A phenylalanine on one of the target's strands made the landmark of this site: its only aromatic residue, in the company of leucines, prolines and a few charged loop residues. The target was the bacterial organic hydroperoxide resistance protein OsmC, and the binder was a nanobody. All the structures and binding effects here came from computation rather than measurement.

The target sequence: MKALYTTTAQTHGGRNGHVETTDGLLKLDLAMPKELGGQGGATNPEQLFAAGYAACFESAIRHIARLQKIPLKDVSITSEVSLYPTPEQGFKLGVKLQAHIKGLEQAQADSLVAKAHEVCPYSNAVRGNIDVQLQVDVAS

The starting nanobody: QVQLQESGGGLVQPGGSLRLSCAASGSISTLMLTGWYRQPPGKQREWVATIIHNGVTMYADSVKGRFAISRDNAKNTVYLQMNDLKPEDTAVYYCNAVKDFEPSWGQGTQVTVSS

In silico complex, binder last:
Amino acid sequence: MKALYTTTAQTHGGRNGHVETTDGLLKLDLAMPKELGGQGGATNPEQLFAAGYAACFESAIRHIARLQKIPLKDVSITSEVSLYPTPEQGFKLGVKLQAHIKGLEQAQADSLVAKAHEVCPYSNAVRGNIDVQLQVDVAS
Amino acid sequence: QVQLQESGGGLVQPGGSLRLSCAASGSISTLMLTGWYRQPPGKQREWVATIIHNGVTMYADSVKGRFAISRDNAKNTVYLQMNDLKPEDTAVYYCNAVKDFEPSWGQGTQVTVSS
């Protein structure tokens, strides 16, 4: 398979350092969050994962809706990413995705979100490893 | 780098109690988590208990209801209260702390549960 797109990011200074893409489009300071005993005031790998997953998952929903000609009025994603310690002195992530959908009945929205989870690149990357919780809220 | 020093180990009869202490060289308020591991004779080191920065505690199934982890931020000390001790609890107990995802370990304290 030939890659459709490749991007590169570089870091310095660990969790209190810096990350940027080699093309310069993303340049961010990193800080340990106050909730983990840090100073806060900058982003962290967990926030970057949550933002990327939310954006990717929304795109997957819109893609499936377009392919199936579903009359989606609006969608937005809330991605909650949690960090857990493991007994092996490691760490693992938990993920909850909340899809906020307008213009569909609950059953149709549930089906749309489930299909988006099958095709989303982030969902495919973590499948079989992270238990991703899905929640679907509908409004008129 | 956080330096950790355990104390409170010793010989105790089955059913007895011990309290382990772990003194940290710096403020424990900046740690992501602290905890206890133990290494039984001839076995791999295993997790016992953790207290995370926000005060939430977690325990291995083998010690739930018998052990309690706590901390005193003013004294920069973490405690493990061990009640209803069993011969299976015999091990070297190690204090562990993580700051900025970097672990530190104490030297260990021996706990022996025997008649």
């Amino acid at each position: 398979m030939k890659a459709l797109y490749t991007t590169t990011a570089q870091t310095h200074g660990g969790r209190n350092g810096h990350v940027e893409t080699t093309d310069g489009l993303l340049k961010l300071d990193l800080a340990m969050p106050k909730e983990l005993g840090g100073q806060g005031g900058a982003t962290n790998p967990e926030q970057l994962f949550a933002a990327g997953y939310a954006a990717c998952f929304e795109s997957a929903i819109r893609h499936i809706a377009r392919l199936q000609k579903i009359p989606l009025k609006d969608v937005s994603i809330t991605s909650e990413v949690s960090l857990y310690p493991t007994p092996e002195q490691g760490f693992k992530l938990g993920v909850k995705l909340q899809a906020h959908i307008k213009g569909l009945e609950q059953a149709q929205a549930d089906s749309l979100v489930a299909k988006a989870h099958e095709v989303c690149p982030y969902s495919n990357a973590v499948r079989g490893n992270i238990d991703v919780q899905l929640q679907v809220d509908v409004a008129s | 780098q956080v330096q950790l020093q355990e104390s409170g180990g010793g010989l105790v009869q089955p059913g007895g109690s011990l309290r382990l202490s772990c003194a940290a060289s710096g403020s424990i308020s900046t740690l992501m988590l602290t905890g206890w591991y133990r290494q039984p004779p001839g076995k791999q080191r295993e997790w016992v208990a953790t207290i995370i920065h926000n005060g939430v505690t977690m325990y291995a199934d083998s010690v739930k209801g018998r052990f309690a982890i706590s901390r005193d931020n003013a004294k920069n000390t973490v405690y493990l209260q061990m009640n209803d001790l069993k011969p299976e609890d015999t091990a070297v107990y190690y204090c562990n702390a993580v700051k900025d995802f970097e672990p530190s370990w104490g030297q260990g304290t021996q706990v022996t549960v025997s008649s």

Residues are numbered sequentially along each chain, not by an antibody scheme. At the outset, the binder's Met32 and Phe101 both lay against the target's Phe91 and Met32. The binder's Leu33 and Met58 met the target's Pro85, His53 met the loop from Glu35 to Gly37, and the framework residues Tyr37, Trp47 and Trp105 covered Pro87 and Gln89. Each variant was built on the best design so far, the working design, and compared with it.

## Variant 1: tyrosine at 100

We begin in CDR3, where Asp100→Tyr was predicted to bind far more weakly. The aspartate had only grazed the target's Asn16 and Met32, yet with tyrosine no reliable complex emerged. Such light contacts did not explain so large a loss, and the aspartate stayed.

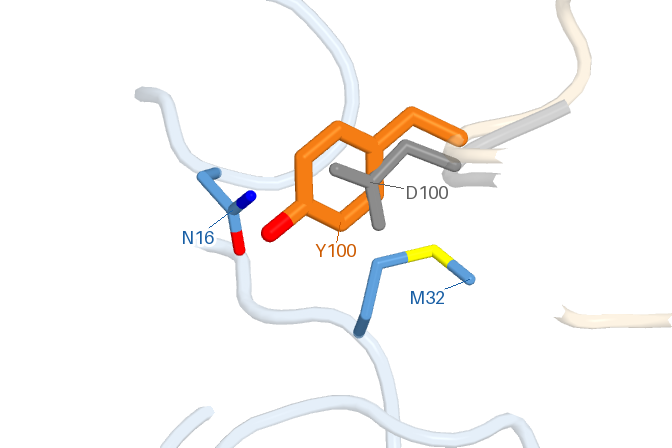
Asp100→Tyr near the target's Asn16 and Met32, with the old side chain in gray, the new one in orange and target residues in blue. Here and below, any dashes link polar atoms that lie close in one sampled model; the discussion ignores those that don't recur across predictions.

## Variant 2: isoleucine at 100

Asp100→Ile also gave a much poorer predicted binder, again without a dependable placement. Isoleucine and tyrosine differ greatly in shape, but both removed a carboxylate. Perhaps that group suited the polar surroundings of the target's Asn16, or helped CDR3 hold its shape. The working design was unchanged.

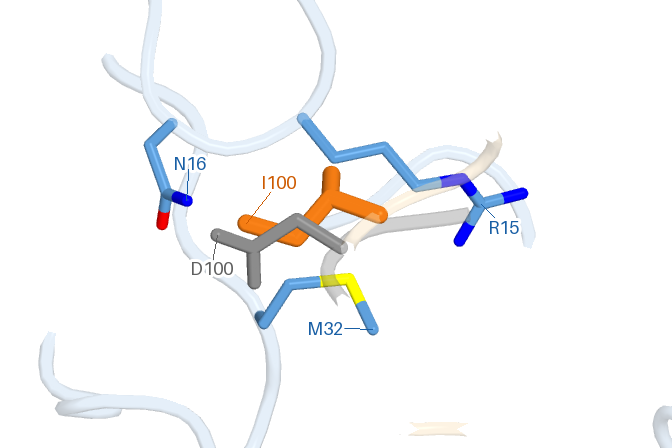
Asp100→Ile with the target's Arg15, Asn16 and Met32.

## Variant 3: positions 31, 100 and 101

With Leu31→Phe in CDR1, and Asp100→Leu and Phe101→Tyr in CDR3, predicted binding was sharply reduced. Leu31 had only brushed the target's Leu36, whereas Phe101 had nestled among its Arg15, Met32, Leu83 and Phe91. No convincing pose remained. A hydroxyl might have been unwelcome in that largely nonpolar patch, but the acid at 100 had gone too, so the blame could not be assigned. All three were dropped.

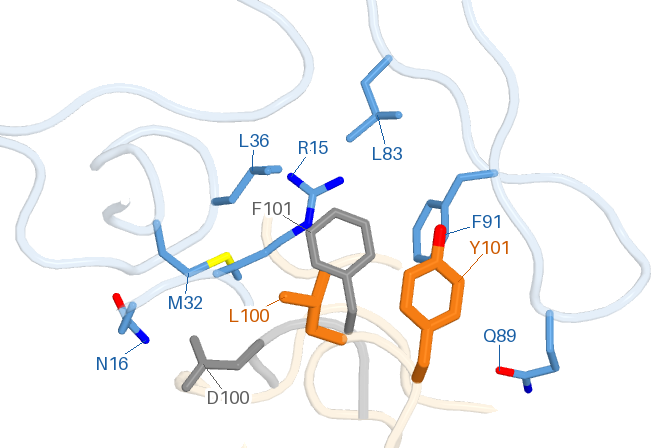
Phe101→Tyr and Asp100→Leu with the target's Arg15, Asn16, Met32, Leu36, Leu83, Gln89 and Phe91.

## Variant 4: position 33

Leu33→Tyr, in CDR1, was far inferior by the score. Leucine had rested on the target's Pro85, a natural nonpolar pairing, and the tyrosine variant could not be placed with confidence. The larger, more polar side chain may have fitted less comfortably, though no specific clash could be established. Leucine remained.

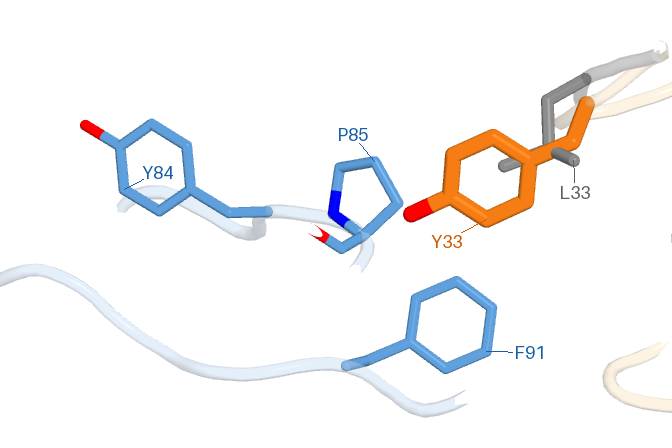
Leu33→Tyr, laid onto the earlier design's pose, with the target's Tyr84, Pro85 and Phe91.

## Variant 5: positions 52 and 54

In CDR2, Ile52→Leu with Asn54→Gln was predicted to bind more tightly. Neither original residue had kept steady contact with the target. Now Leu52 just reached the target's Pro85, and Gln54, a methylene longer than asparagine, lay against its Glu35. Extra reach plausibly helped, although the two contributions could not be separated. This became the working design.

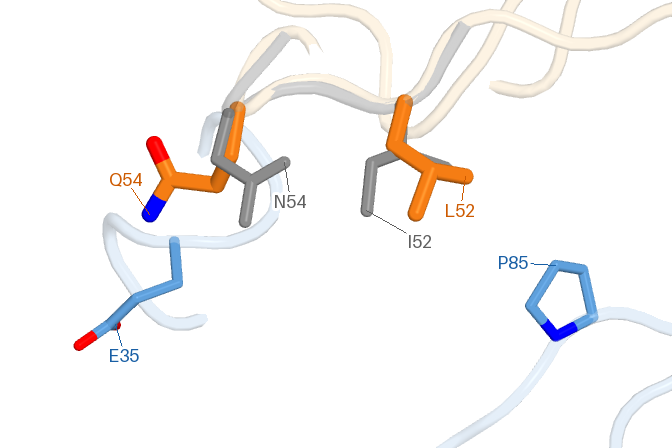
Asn54→Gln and Ile52→Leu with the target's Glu35 and Pro85.

## Variant 6: position 96

At the base of CDR3, Asn96→Tyr was expected to enhance affinity. Asparagine had scarcely met the target's Gln89, while tyrosine packed against it, probably because a broad ring offers a glutamine more surface to lie on. Elsewhere, the binder's Tyr37 gained packing with the target's Pro87, and Asp100 with the target's Met32. The tyrosine was carried forward.

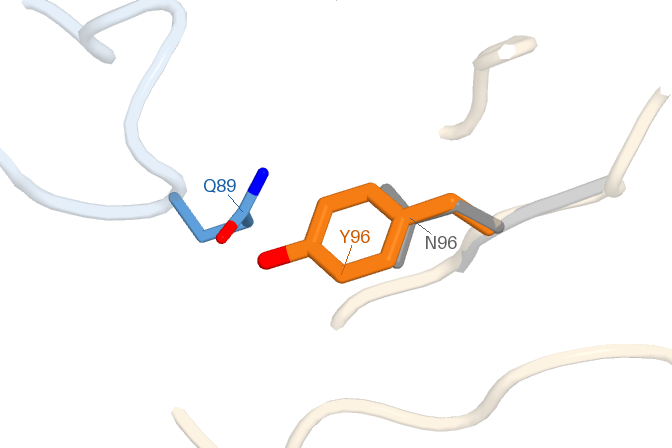
Asn96→Tyr with the target's Gln89.

## Variant 7: positions 29, 53 and 56

Ser29→Arg in CDR1, joined by His53→Asn and Val56→Gly in CDR2, produced a better predicted binder. Here the contacts offered no explanation. Arg29 skimmed the target's Gly37 just as serine had, and position 56 still had no steady partner. Asn53 kept the target's Glu35 and Leu36 but gave up Gly37. The binder's Asp100 even lost its packing on the target's Met32, along with a hydrogen bond it had by then formed to Asn16. All three replacements entered the working design.

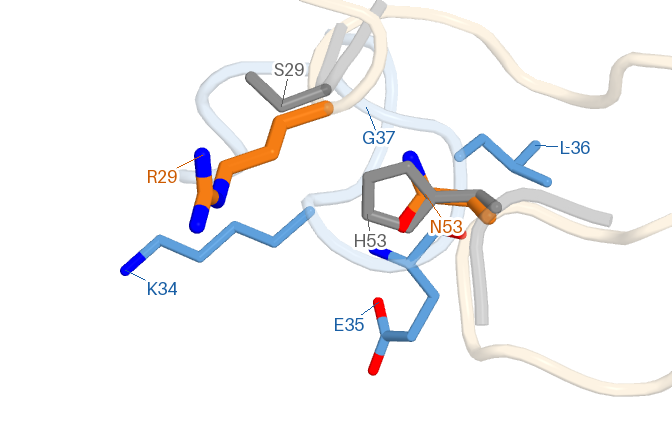
His53→Asn and Ser29→Arg with the target's Lys34, Glu35, Leu36 and Gly37.

## Variant 8: positions 30, 33 and 53

Predicted binding was reduced by Thr30→Gly and Leu33→Tyr in CDR1, together with Asn53→His in CDR2. Position 30 kept its faint touch on the target's Leu36 and Gly37. Tyr33 found room this time, reaching Phe91 as well as Pro85, while His53 regained Gly37 and hydrogen-bonded to the backbone of the target's Lys34.

So a richer set of contacts came with a poorer prediction. Tyr33 was a suspect, given its earlier showing, but was not isolated here. Nothing was kept.

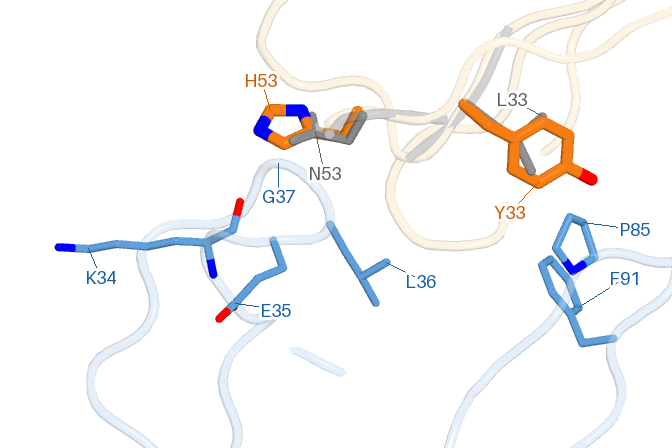
Asn53→His and Leu33→Tyr with the target's Lys34, Glu35, Leu36, Gly37, Pro85 and Phe91.

## Variant 9: position 101

Back in CDR3, Phe101→Gly was expected to reduce affinity greatly. The ring had bridged the target's Arg15, Met32, Leu83 and Phe91, and without it no credible complex formed. Glycine presumably left that patch uncovered and may also have loosened the loop. The phenylalanine stayed.

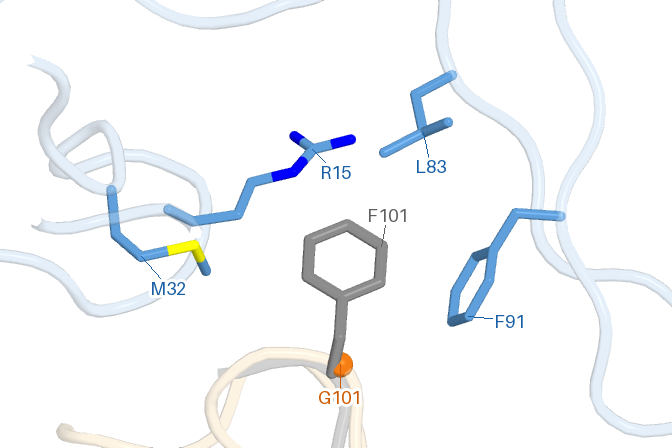
Phe101→Gly, laid onto the earlier design's pose, with the target's Arg15, Met32, Leu83 and Phe91.

## Variant 10: positions 53 and 54

The CDR2 pair Asn53→Arg and Gln54→Arg was predicted to bind more weakly. You might expect arginines to welcome the target's acidic Glu35, but both drew away from it. Arg53 instead hydrogen-bonded to the backbone of Lys34 and lay along Leu36 and Gly37, while Arg54 only grazed the glutamate. Close packing seemed to matter more here than opposite charge, and both amides were retained.

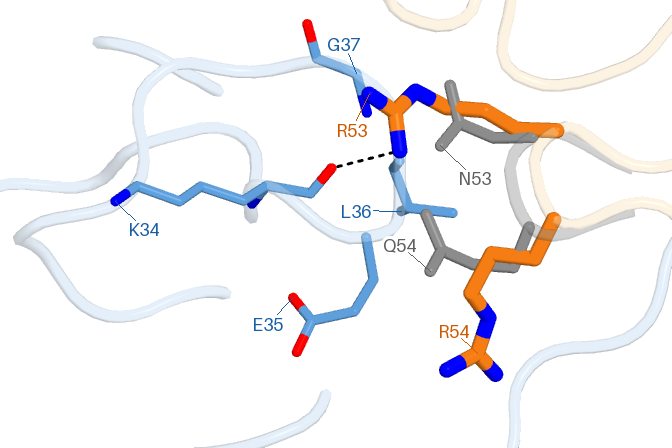
Asn53→Arg and Gln54→Arg with the target's Lys34, Glu35, Leu36 and Gly37.

## Variant 11: positions 29 and 52

Combining Arg29→Gln in CDR1 with Leu52→Asp in CDR2 gave a far poorer predicted binder, with no trustworthy pose. Arg29 had been marginal, at the target's Gly37, but Leu52 had by now settled onto Pro85. A charge against that nonpolar ring seemed the likelier cause, though it was not tested alone. Neither replacement was adopted.

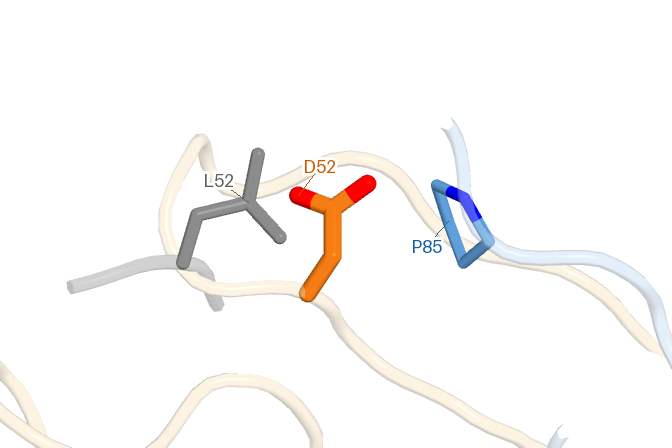
Leu52→Asp with the target's Pro85.

## Variant 12: position 52

For Leu52→Phe, predicted binding was greatly reduced. Phenylalanine still packed against the target's Pro85, as leucine had, but the binder's Met58 lost its own contact with that proline. The larger ring may have crowded out its neighbour, which suggested that size counted here as well as hydrophobicity. Leucine held its place.

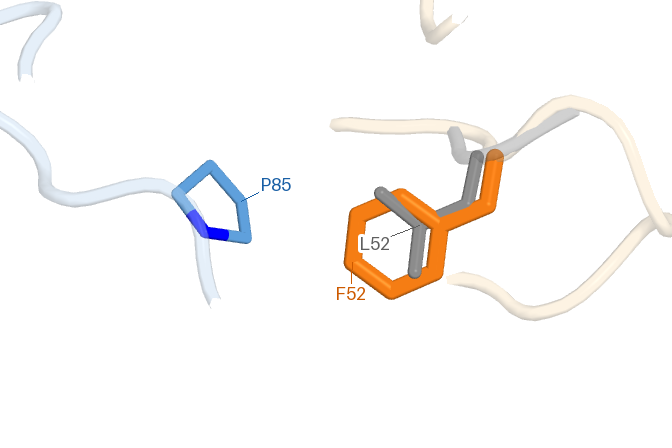
Leu52→Phe with the target's Pro85.

## Variant 13: positions 54 and 96

Gln54→Gly in CDR2 with Tyr96→Asn in CDR3 was inferior by the score. Glycine lost touch with the target's Glu35, and Asn96 traded packing on Gln89 for a hydrogen bond to it. The binder's Leu52 also slipped off Pro85, and Asn53 off Leu36. The new bond apparently could not repay the lost packing, in keeping with the earlier preference for tyrosine at 96. The working design stood.

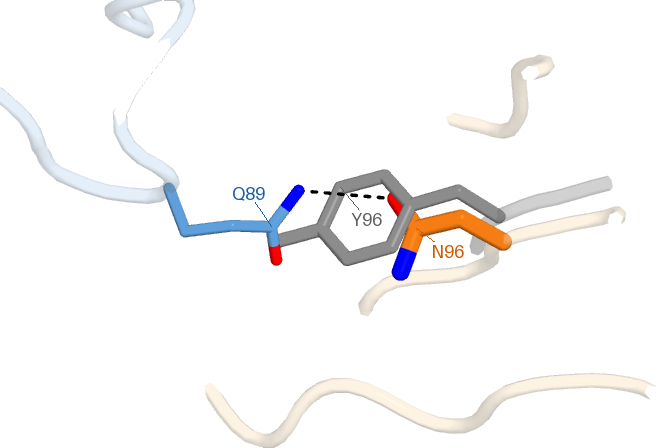
Tyr96→Asn with the target's Gln89.

## Variant 14: glutamate at 100

Asp100→Glu left predicted binding essentially unchanged. Where aspartate had lightly touched the target's Asn16 and Met32, the longer glutamate hydrogen-bonded to Asn16. The bond brought no clear gain, but this tolerance, set beside the tyrosine and isoleucine results, suggested that the acid itself was useful. Aspartate was kept.

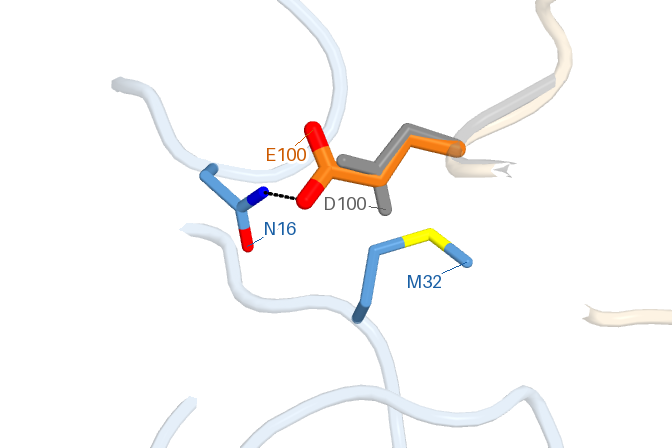
Asp100→Glu with the target's Asn16 and Met32.

## Variant 15: positions 33, 54 and 96

Leu33→Ala, Gln54→Lys and Tyr96→Val, one in each CDR, were together expected to reduce affinity severely. The original residues had rested on the target's Pro85, Glu35 and Gln89, respectively, and the variant had no reliable placement. Shrinking two packing side chains while adding a charge may have weakened several parts of the interface at once. None could be singled out, and none was kept.

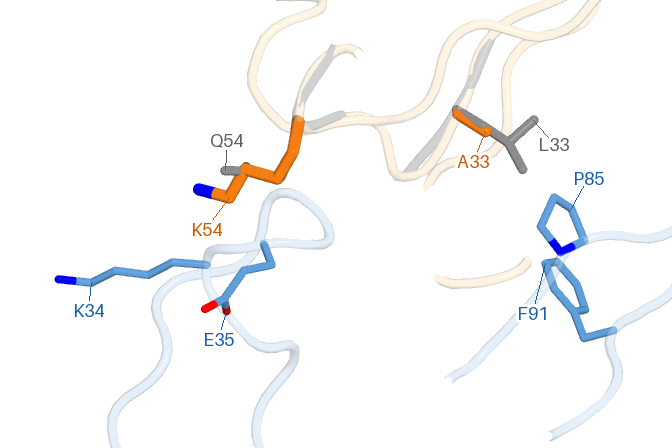
Gln54→Lys and Leu33→Ala, laid onto the earlier design's pose, with the target's Lys34, Glu35, Pro85 and Phe91.

## What the target wanted

The best design overall was variant 7, carrying Ser29→Arg, Ile52→Leu, His53→Asn, Asn54→Gln, Val56→Gly and Asn96→Tyr. It was predicted to bind far more tightly than the start, with a confidently modelled interface.

Its sequence: QVQLQESGGGLVQPGGSLRLSCAASGSIRTLMLTGWYRQPPGKQREWVATILNQGGTMYADSVKGRFAISRDNAKNTVYLQMNDLKPEDTAVYYCYAVKDFEPSWGQGTQVTVSS

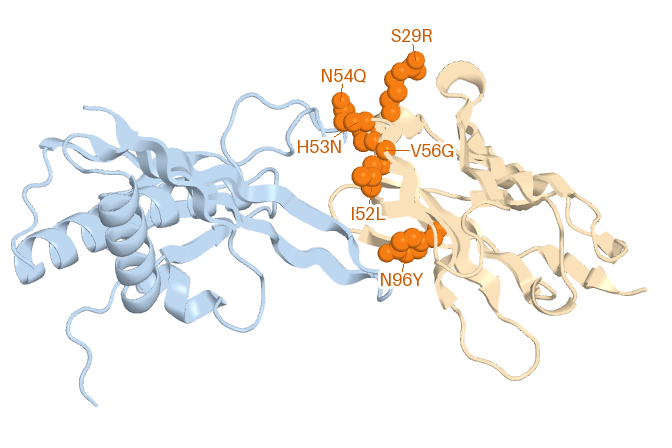
The final complex, with the target in pale blue, the binder in pale orange and the side chains that differ from the start as orange spheres.

The predictions favored nonpolar cover for the target's Met32 and Phe91, supplied by the binder's Phe101 and its own, never varied, Met32. Around the target's Pro85 they favored medium-sized aliphatic side chains: Leu33 and Leu52, alongside Met58. The target's Gln89 and Pro87 were served by aromatics, namely Tyr96 and the untouched framework residues Tyr37, Trp47 and Trp105. Neutral amides at 53 and 54 suited the loop bearing Glu35 and Leu36, although they were only tested in combinations, and position 100 did best with an acid.

The predictions argued against stripping the ring from 101, putting hydrophobic residues at 100, introducing aromatics at 33 or 52, and placing arginines at both 53 and 54. They favored snug packing at this site, and an added hydrogen bond was no assurance of a better design.